Mutating an antibody Fv against a Psychrobacter PAAR domain-containing protein

The starting design was an antibody Fv that sat against a lysine-rich patch of strands and loops on a PAAR domain-containing protein from Psychrobacter. All structures and outcomes here come from a structural model, so they are plausible predictions that no experiment has checked.

Target sequence: MAAYITVGAKTSHGGTVISGSPHTTHNGIPVARRGDKVICKKCKKVTTILSGDASFIVDGAPIARGGDVTSCGAKLIASQQSFAESDFDVMGVEQAAPLQFPKATL

Starting Fv: VH: EVKLVESGGGLVAPGGSLKLSCAASGFTFSDYDMSWVRQTPEKRLEWVAYIMAEPGYEYYPDTVKGRFTISRDNAKNTLYLQMSSLKSEDTAIYYCIREDGPIYYWGQGTTLTVSS VL: DVLMTQTPLSLPVSLGDQASISCRSSQTVVDDDGEIDLEWYLQKPGQSPKLLIYRASNRFSGVPDRFSGSGSGTDFTLKISRVEAEDLGVYYCFQDFTLPDTFGGGTKLEIK

Structure prediction before any mutation:
Amino acid sequence: MAAYITVGAKTSHGGTVISGSPHTTHNGIPVARRGDKVICKKCKKVTTILSGDASFIVDGAPIARGGDVTSCGAKLIASQQSFAESDFDVMGVEQAAPLQFPKATL
Amino acid sequence: EVKLVESGGGLVAPGGSLKLSCAASGFTFSDYDMSWVRQTPEKRLEWVAYIMAEPGYEYYPDTVKGRFTISRDNAKNTLYLQMSSLKSEDTAIYYCIREDGPIYYWGQGTTLTVSS
Amino acid sequence: DVLMTQTPLSLPVSLGDQASISCRSSQTVVDDDGEIDLEWYLQKPGQSPKLLIYRASNRFSGVPDRFSGSGSGTDFTLKISRVEAEDLGVYYCFQDFTLPDTFGGGTKLEIK
Repeated sequence: MAAYITVGAKTSHGGTVISGSPHTTHNGIPVARRGDKVICKKCKKVTTILSGDASFIVDGAPIARGGDVTSCGAKLIASQQSFAESDFDVMGVEQAAPLQFPKATL
Repeated sequence: EVKLVESGGGLVAPGGSLKLSCAASGFTFSDYDMSWVRQTPEKRLEWVAYIMAEPGYEYYPDTVKGRFTISRDNAKNTLYLQMSSLKSEDTAIYYCIREDGPIYYWGQGTTLTVSS
Repeated sequence: DVLMTQTPLSLPVSLGDQASISCRSSQTVVDDDGEIDLEWYLQKPGQSPKLLIYRASNRFSGVPDRFSGSGSGTDFTLKISRVEAEDLGVYYCFQDFTLPDTFGGGTKLEIK
């Protein structure tokens, strides 16, 4: 069971997730994915989420989980326990694309 | 020496708008993240806006999000705070901050009063 | 947001007394390298806040050794071993671990 990430989630460096899916939300808050951006004030840069759940693709990218890493080495912190897949506001919208992942970002 | 001089404060009616400026000198302005901090008449300190040097991402607490906009002009070494939909709660001294944590450089402040 | 709670709000003292100010954060301000992102400031009347202690326990340049900071995780303390008149004012704790950076509500150190 995965603890999925939304915009505003924190990292082990104190960073903050600042981008997510334009279409998929939980309680009105965009879900974050591999390739989404994180402000890391400790590292003084915008970083990128490098990993996600390949079994759950949101707008073309794996959904991010607690424990997934960013390009500066921080780990995403889920705000509480995992969300059930039925808790997302796009339930019933089919994401039928074959397994496609964004290219790694620098 | 690092110098930050705020200006543009004044008296504004509720619902009004005002733009603050902060003139920076003594350092390479484009290299540093910048912020605004305000102090209310009750002496409470609140961080109200943050802007990265690169790539220029902005961050706001919920209390001002959607009403305040931080911006910078690196050619003029100037930081700005555009404030709109002002409320009496926005009455404060506004300080310009050079981000250099844990050592932050503070300006002298400029006062905004929101009163009918 | 990280809520910073200071106690007491007002601390009346006599000159020469020891003073102790508590600050608690609603979540950890310690990163995964063990860096403690908590500062203490003193604001005297008519001035901007001035840094006293950075990273919980390090005195800033020029700060007398009667000031000391301690704590970790979510519980932090500022101590003044013998209060002098120049120490009067409002003390703030401040976290810069995560955005938005946040301040405690302040503790006014004043004469009895």

Numbering runs sequentially along each chain rather than following an antibody scheme. Antibody residues are marked HC (heavy chain) or LC (light chain), and unmarked residues belong to the target.

At the outset, CDR-H2 lay across Thr16, Ile18, Ile39, Lys45 and Val46. HC Glu99 and LC Asp101 formed salt bridges with Lys41, while LC Asp31 and LC Asp33 did the same with Lys42. LC Asp32 hydrogen-bonded to Ser12, and CDR-L3 covered Lys10, His13 and Gly14. Each candidate was built on, and compared with, the best design up to that point, called the parent.

With HC G101R + LC D37Y, predicted affinity rose. Neither original residue had a steady hold on the target. HC Arg101, in CDR-H3, now packed against Lys41 despite their shared positive charge, and LC Tyr37, in CDR-L1, grazed Lys42. Arginine and lysine both have hydrocarbon stems that can lie together, which may have offset the repulsion. The pair was carried forward, although this candidate could not apportion the credit.

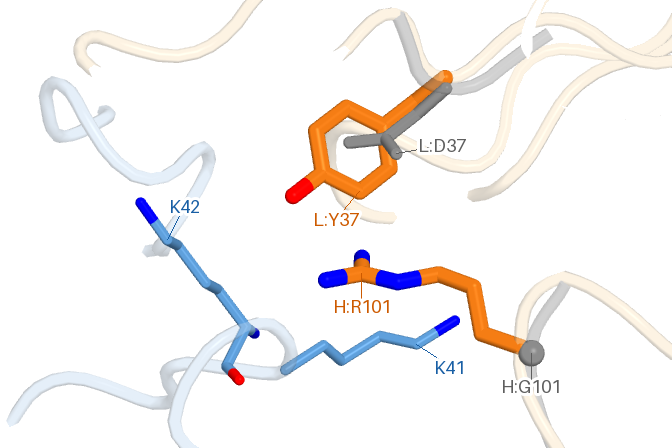
HC G101R + LC D37Y near Lys41 and Lys42, with old side chains gray, new ones orange and target residues blue. Dashes in these pictures mark polar contacts in a single prediction; the discussion ignores those that don't recur across predictions.

HC G56P left computed binding about where it was. Neither glycine nor proline made lasting contact from this CDR-H2 position, and the loop apparently tolerated the stiffer backbone. The parent was kept.

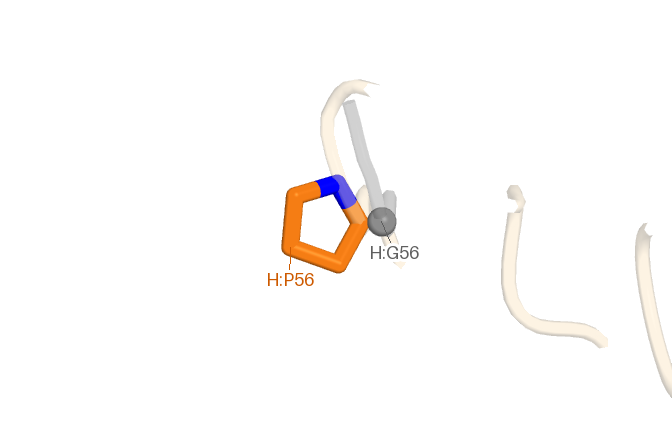
HC G56P, with no target residue near enough to draw.

Predicted binding was weaker with HC R101N, which was dropped. Asparagine removed the like-charge pairing with Lys41, but the shorter side chain also lost the packing. That suggested the arginine's reach was worth more than its charge cost.

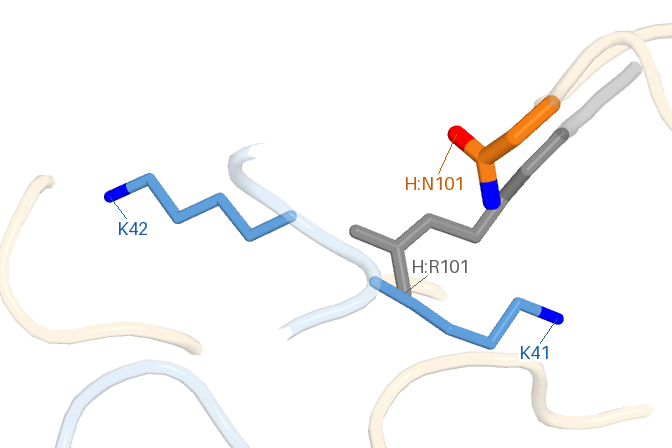
HC R101N beside Lys41 and Lys42.

LC Y37W + LC L99E sent computed binding down and was discarded. The tryptophan lost the tyrosine's faint touch on Lys42. In CDR-L3, LC Glu99 kept the backbone hydrogen bond to Lys10 but gave up the leucine's packing on Ile39 and Lys41, with no salt bridge in return. HC Tyr50, HC Met52 and HC Pro55 also lost packing. Either mutation could have been responsible, but an added acid did not automatically find a lysine partner.

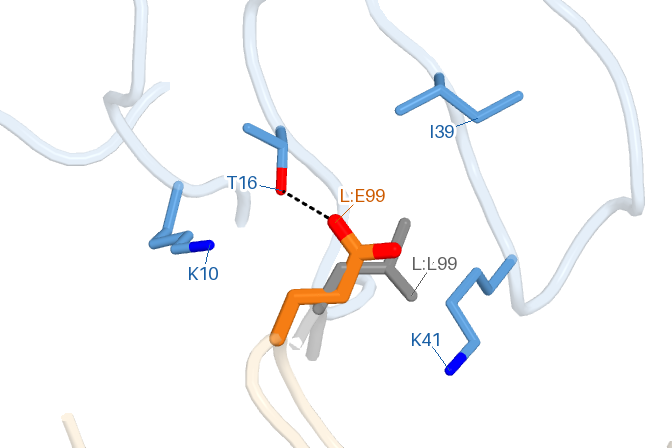
LC L99E among Lys10, Thr16, Ile39 and Lys41.

For LC D31G, predicted affinity fell. The aspartate had both packed on Lys42 and formed a salt bridge with it, whereas glycine only brushed Ser12. New packing between LC Asp33 and Lys42 apparently could not replace the lost charge pair, so the aspartate stayed.

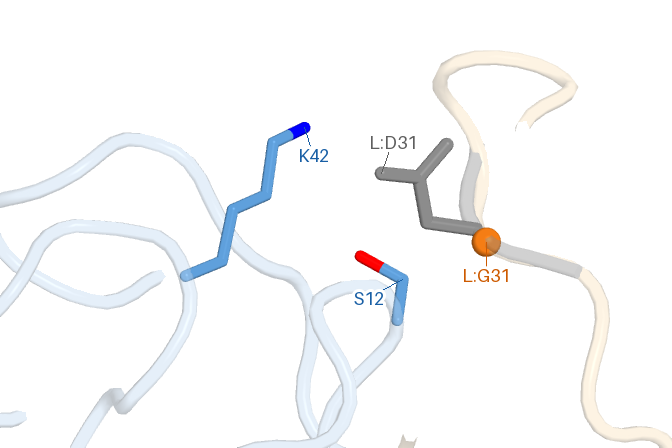
LC D31G near Ser12 and Lys42.

LC F97S made predicted binding much weaker and was rejected. The phenylalanine in CDR-L3 had rested on His13 and Gly14, which serine scarcely reached. HC Arg101 also lost its close charge approach to Lys41. Glycine leaves its backbone exposed, and a broad ring probably covers that surface and the neighboring histidine far better than a small polar group can.

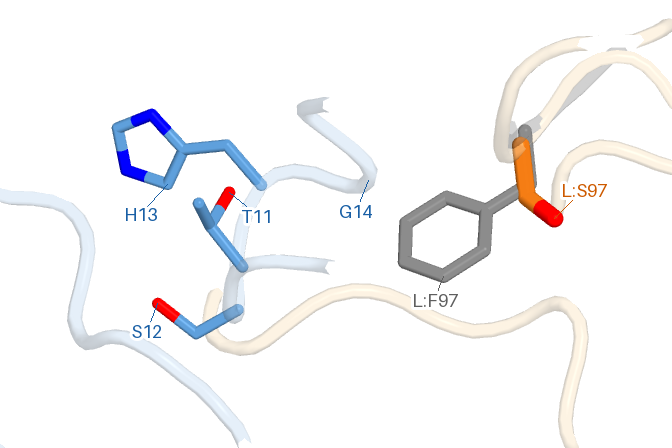
LC F97S facing Thr11, Ser12, His13 and Gly14.

Computed binding went down with LC D32G + LC L99M, and neither was kept. Methionine reproduced the leucine's contacts with Lys10, Ile39 and Lys41. LC Gly32 retained the backbone hydrogen bond with Ser12, but lost the aspartate's additional hydrogen bond and packing there, along with the salt bridge it made to Lys42 in the parent. The missing aspartate was the likelier cause, though it was not tested alone.

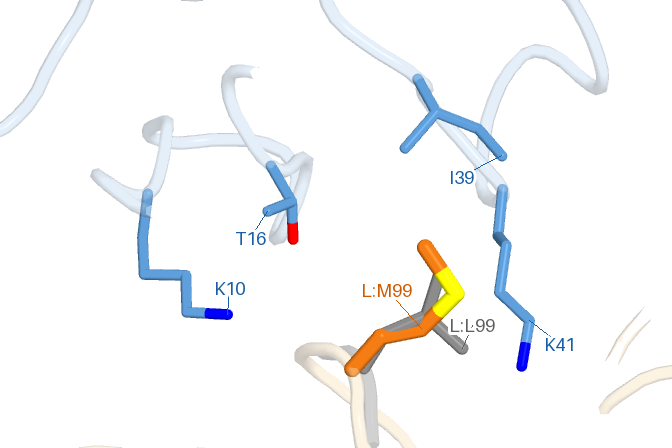
LC L99M with Lys10, Thr16, Ile39 and Lys41.

The candidate with LC F97I + LC T98N showed a steep fall in predicted affinity and was set aside. Isoleucine still packed on Gly14 but no longer on His13. Asparagine kept the threonine's packing on Lys10 and Gly14 while losing its hydrogen bonds to Lys10 and the Gly14 backbone. Together with LC F97S, this hinted that the ring's coverage of His13 mattered, although the second mutation clouded the comparison.

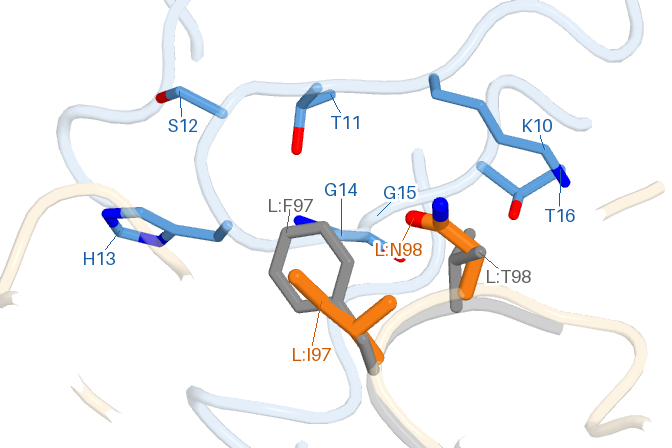
LC F97I + LC T98N along the target stretch from Lys10 to Thr16.

HC R101M made no real difference to predicted binding, so arginine remained. Methionine packed on Lys41 without bringing a positive charge. Since both long side chains outperformed asparagine, reaching Lys41 seemed more important here than charge.

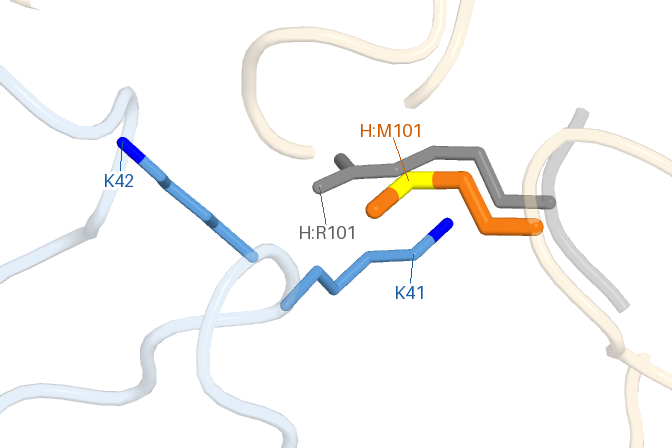
HC R101M next to Lys41 and Lys42.

After HC Y50P, predicted affinity fell, and the parent stood. In the parent, this CDR-H2 tyrosine packed on Lys41, while proline had no stable contact. HC Tyr59 also came off Thr16, and a new hydrogen bond from HC Arg101 to the Lys41 backbone did not make up the difference. Proline may have disturbed the local backbone as well as removing the ring.

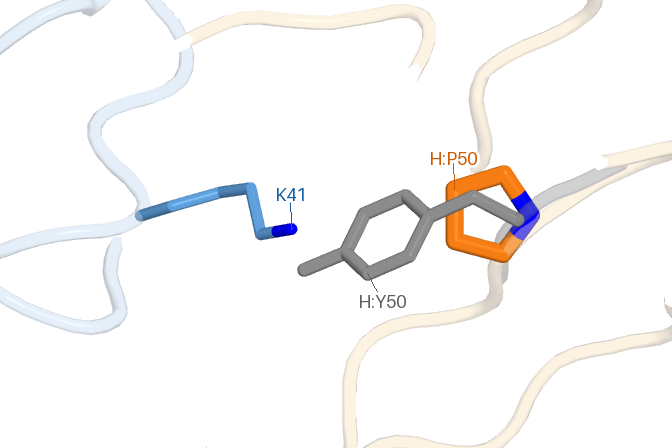
HC Y50P near Lys41.

HC M52I + LC D32G drove computed binding sharply down and went no further. The methionine in CDR-H2 had spanned Ile39, Lys45 and Val46, but isoleucine met only Lys45, and HC Pro55 slipped off Val46. LC Gly32 again kept only its backbone bond with Ser12. The drop was larger than when LC D32G accompanied LC L99M, suggesting that the shorter, branched isoleucine added a cost of its own.

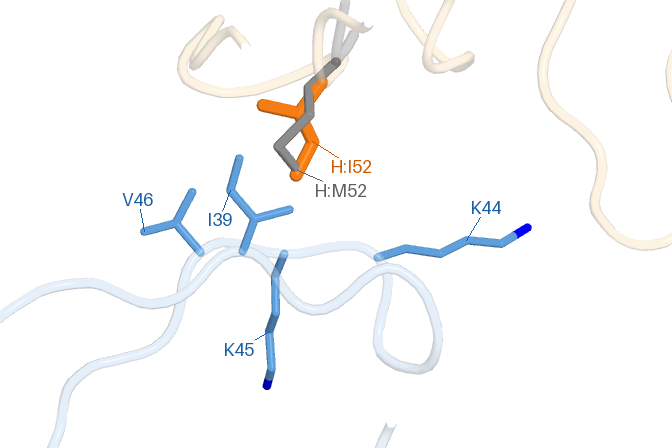
HC M52I against Ile39, Lys44, Lys45 and Val46.

Predicted binding was stronger with HC Y57V, which became the new parent. Valine held on to Ile39 and Val46 but gave up the tyrosine's contact with Ile18. Meanwhile, HC Tyr59 gained packing on Ile18 and Ile39, and LC Thr98 gained a hydrogen bond to Thr16. Removing a bulky ring from this part of CDR-H2 may have let nearby residues settle closer to the target.

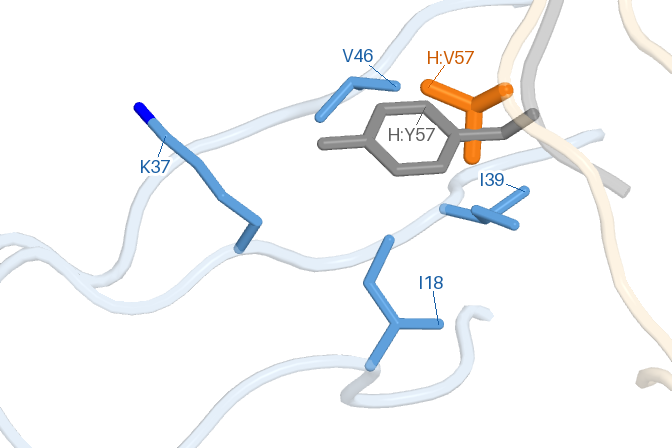
HC Y57V near Ile18, Lys37, Ile39 and Val46.

The combination HC Y50F + LC D31A lowered predicted affinity and was not retained. Phenylalanine packed on Lys41, which the tyrosine only skimmed in this parent, and HC Glu54 picked up Val46. Alanine packed on Lys42 but could not form the salt bridge. LC Asp32 lost its bridge too, and LC Thr98 lost its Lys10 packing and Thr16 hydrogen bond. As with LC D31G, the result fitted a need for negative charge beside Lys42, though HC Y50F may have contributed.

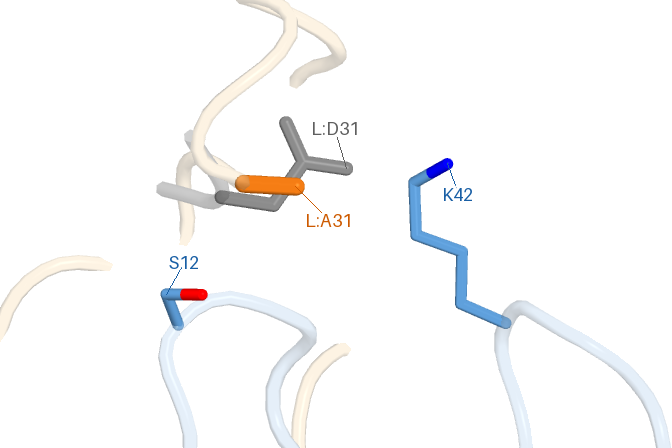
LC D31A beside Ser12 and Lys42.

Computed binding was essentially unchanged by LC F60Y. This CDR-L2 position had no persistent target contact with either ring, so the added hydroxyl had little to offer, and phenylalanine stayed.

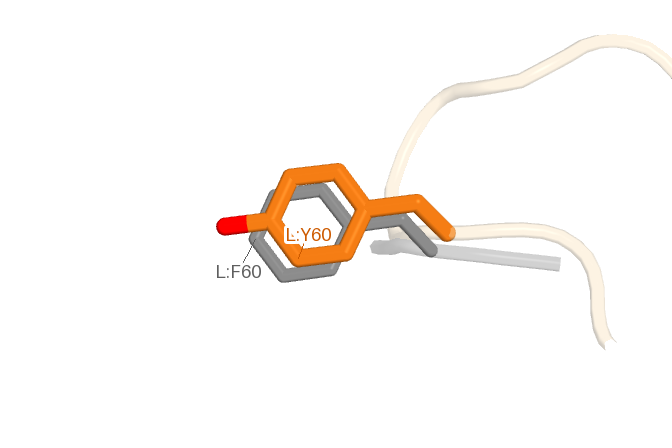
LC F60Y, with no target residue within drawing distance.

With HC Y59N + LC T98A, predicted affinity held roughly level and the parent stayed. Asparagine left Thr16 and only grazed Ile18 and Ile39, all of which the tyrosine had packed on. Alanine kept the packing on Lys10 and Gly14 but lost the hydrogen bonds to both and to Thr16. The contacts did not explain why these losses cost so little. The result did suggest that the threonine's hydrogen bonds were dispensable, pointing further toward LC F97I in the earlier pair.

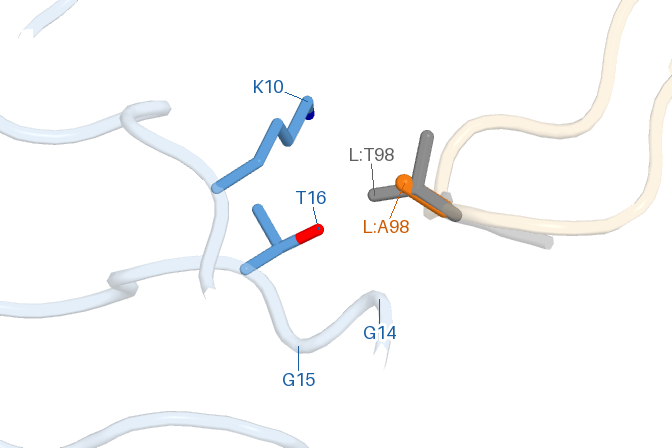
LC T98A with Lys10, Gly14, Gly15 and Thr16.

HC V57Q + LC A56V raised computed binding, and both were carried forward. Glutamine kept Ile39 and Val46 and also reached Ile18, while LC position 56 in CDR-L2 made no steady contact before or after. A slim, flexible side chain may cover these hydrophobic residues without a tyrosine's bulk. That made glutamine the more plausible contributor, but an indirect effect of LC Val56 could not be excluded.

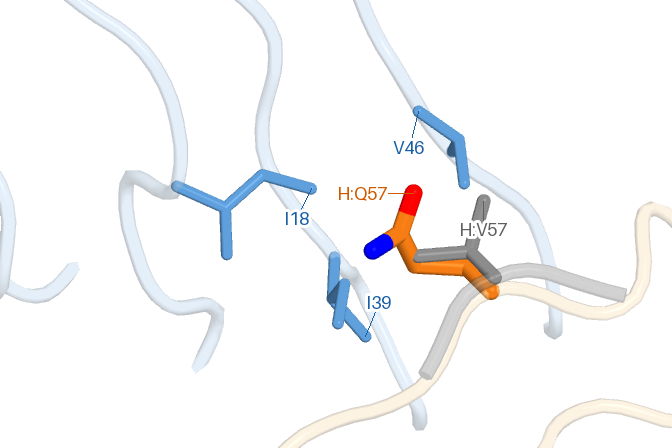
HC V57Q over Ile18, Ile39 and Val46.

LC L99Q gave about the same predicted binding, and leucine was retained. Glutamine preserved the Lys10 backbone bond and the Lys41 packing but lost Ile39. HC Tyr59 also left Ile18, and LC Thr98 stopped packing on Lys10. Since the earlier glutamate had lost Lys41 as well, that contact may be the more useful one at this position.

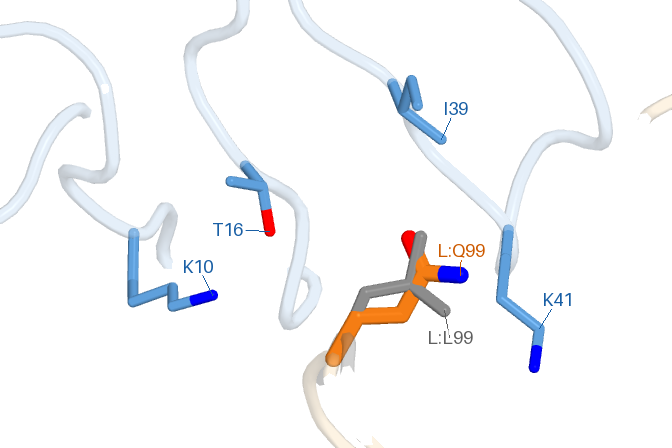
LC L99Q near Lys10, Thr16, Ile39 and Lys41.

The best design overall differed from the start by HC Y57Q + HC G101R + LC D37Y + LC A56V. Its predicted binding was much stronger than the starting design's, and its interface was modelled with confidence.

Final Fv: VH: EVKLVESGGGLVAPGGSLKLSCAASGFTFSDYDMSWVRQTPEKRLEWVAYIMAEPGQEYYPDTVKGRFTISRDNAKNTLYLQMSSLKSEDTAIYYCIREDRPIYYWGQGTTLTVSS VL: DVLMTQTPLSLPVSLGDQASISCRSSQTVVDDDGEIYLEWYLQKPGQSPKLLIYRVSNRFSGVPDRFSGSGSGTDFTLKISRVEAEDLGVYYCFQDFTLPDTFGGGTKLEIK

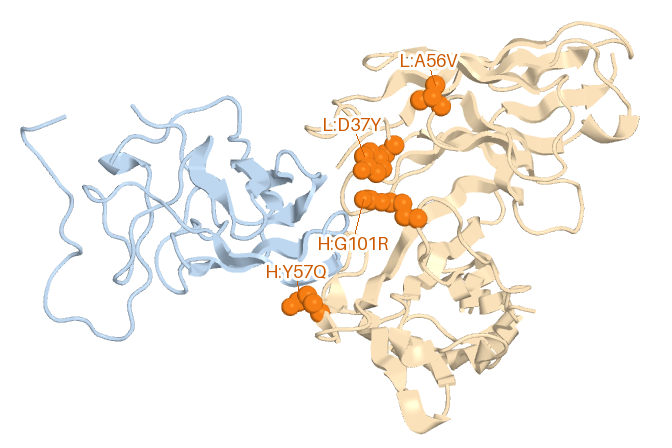
The final complex, with the target pale blue, the binder pale orange and side chains that differ from the start as orange spheres.

For this target, the predictions favor an aromatic ring at LC 97 over His13 and Gly14, and aspartates at LC 31 and LC 32 to engage Lys42 and Ser12, with LC Asp33 alongside. Around Lys41, they favor long side chains that pack against it, such as arginine or methionine at HC 101 and leucine or glutamine at LC 99, together with the ring at HC 50. The salt bridges from HC Glu99 and LC Asp101 persisted but were never tested by mutation. Near Ile18, Ile39, Lys45 and Val46, the predictions favor something slimmer than tyrosine at HC 57 and, less certainly, methionine at HC 52. They argue against shrinking LC Phe97, stripping the CDR-L1 acids that face Lys42, shortening HC Arg101 to asparagine or putting proline at HC 50.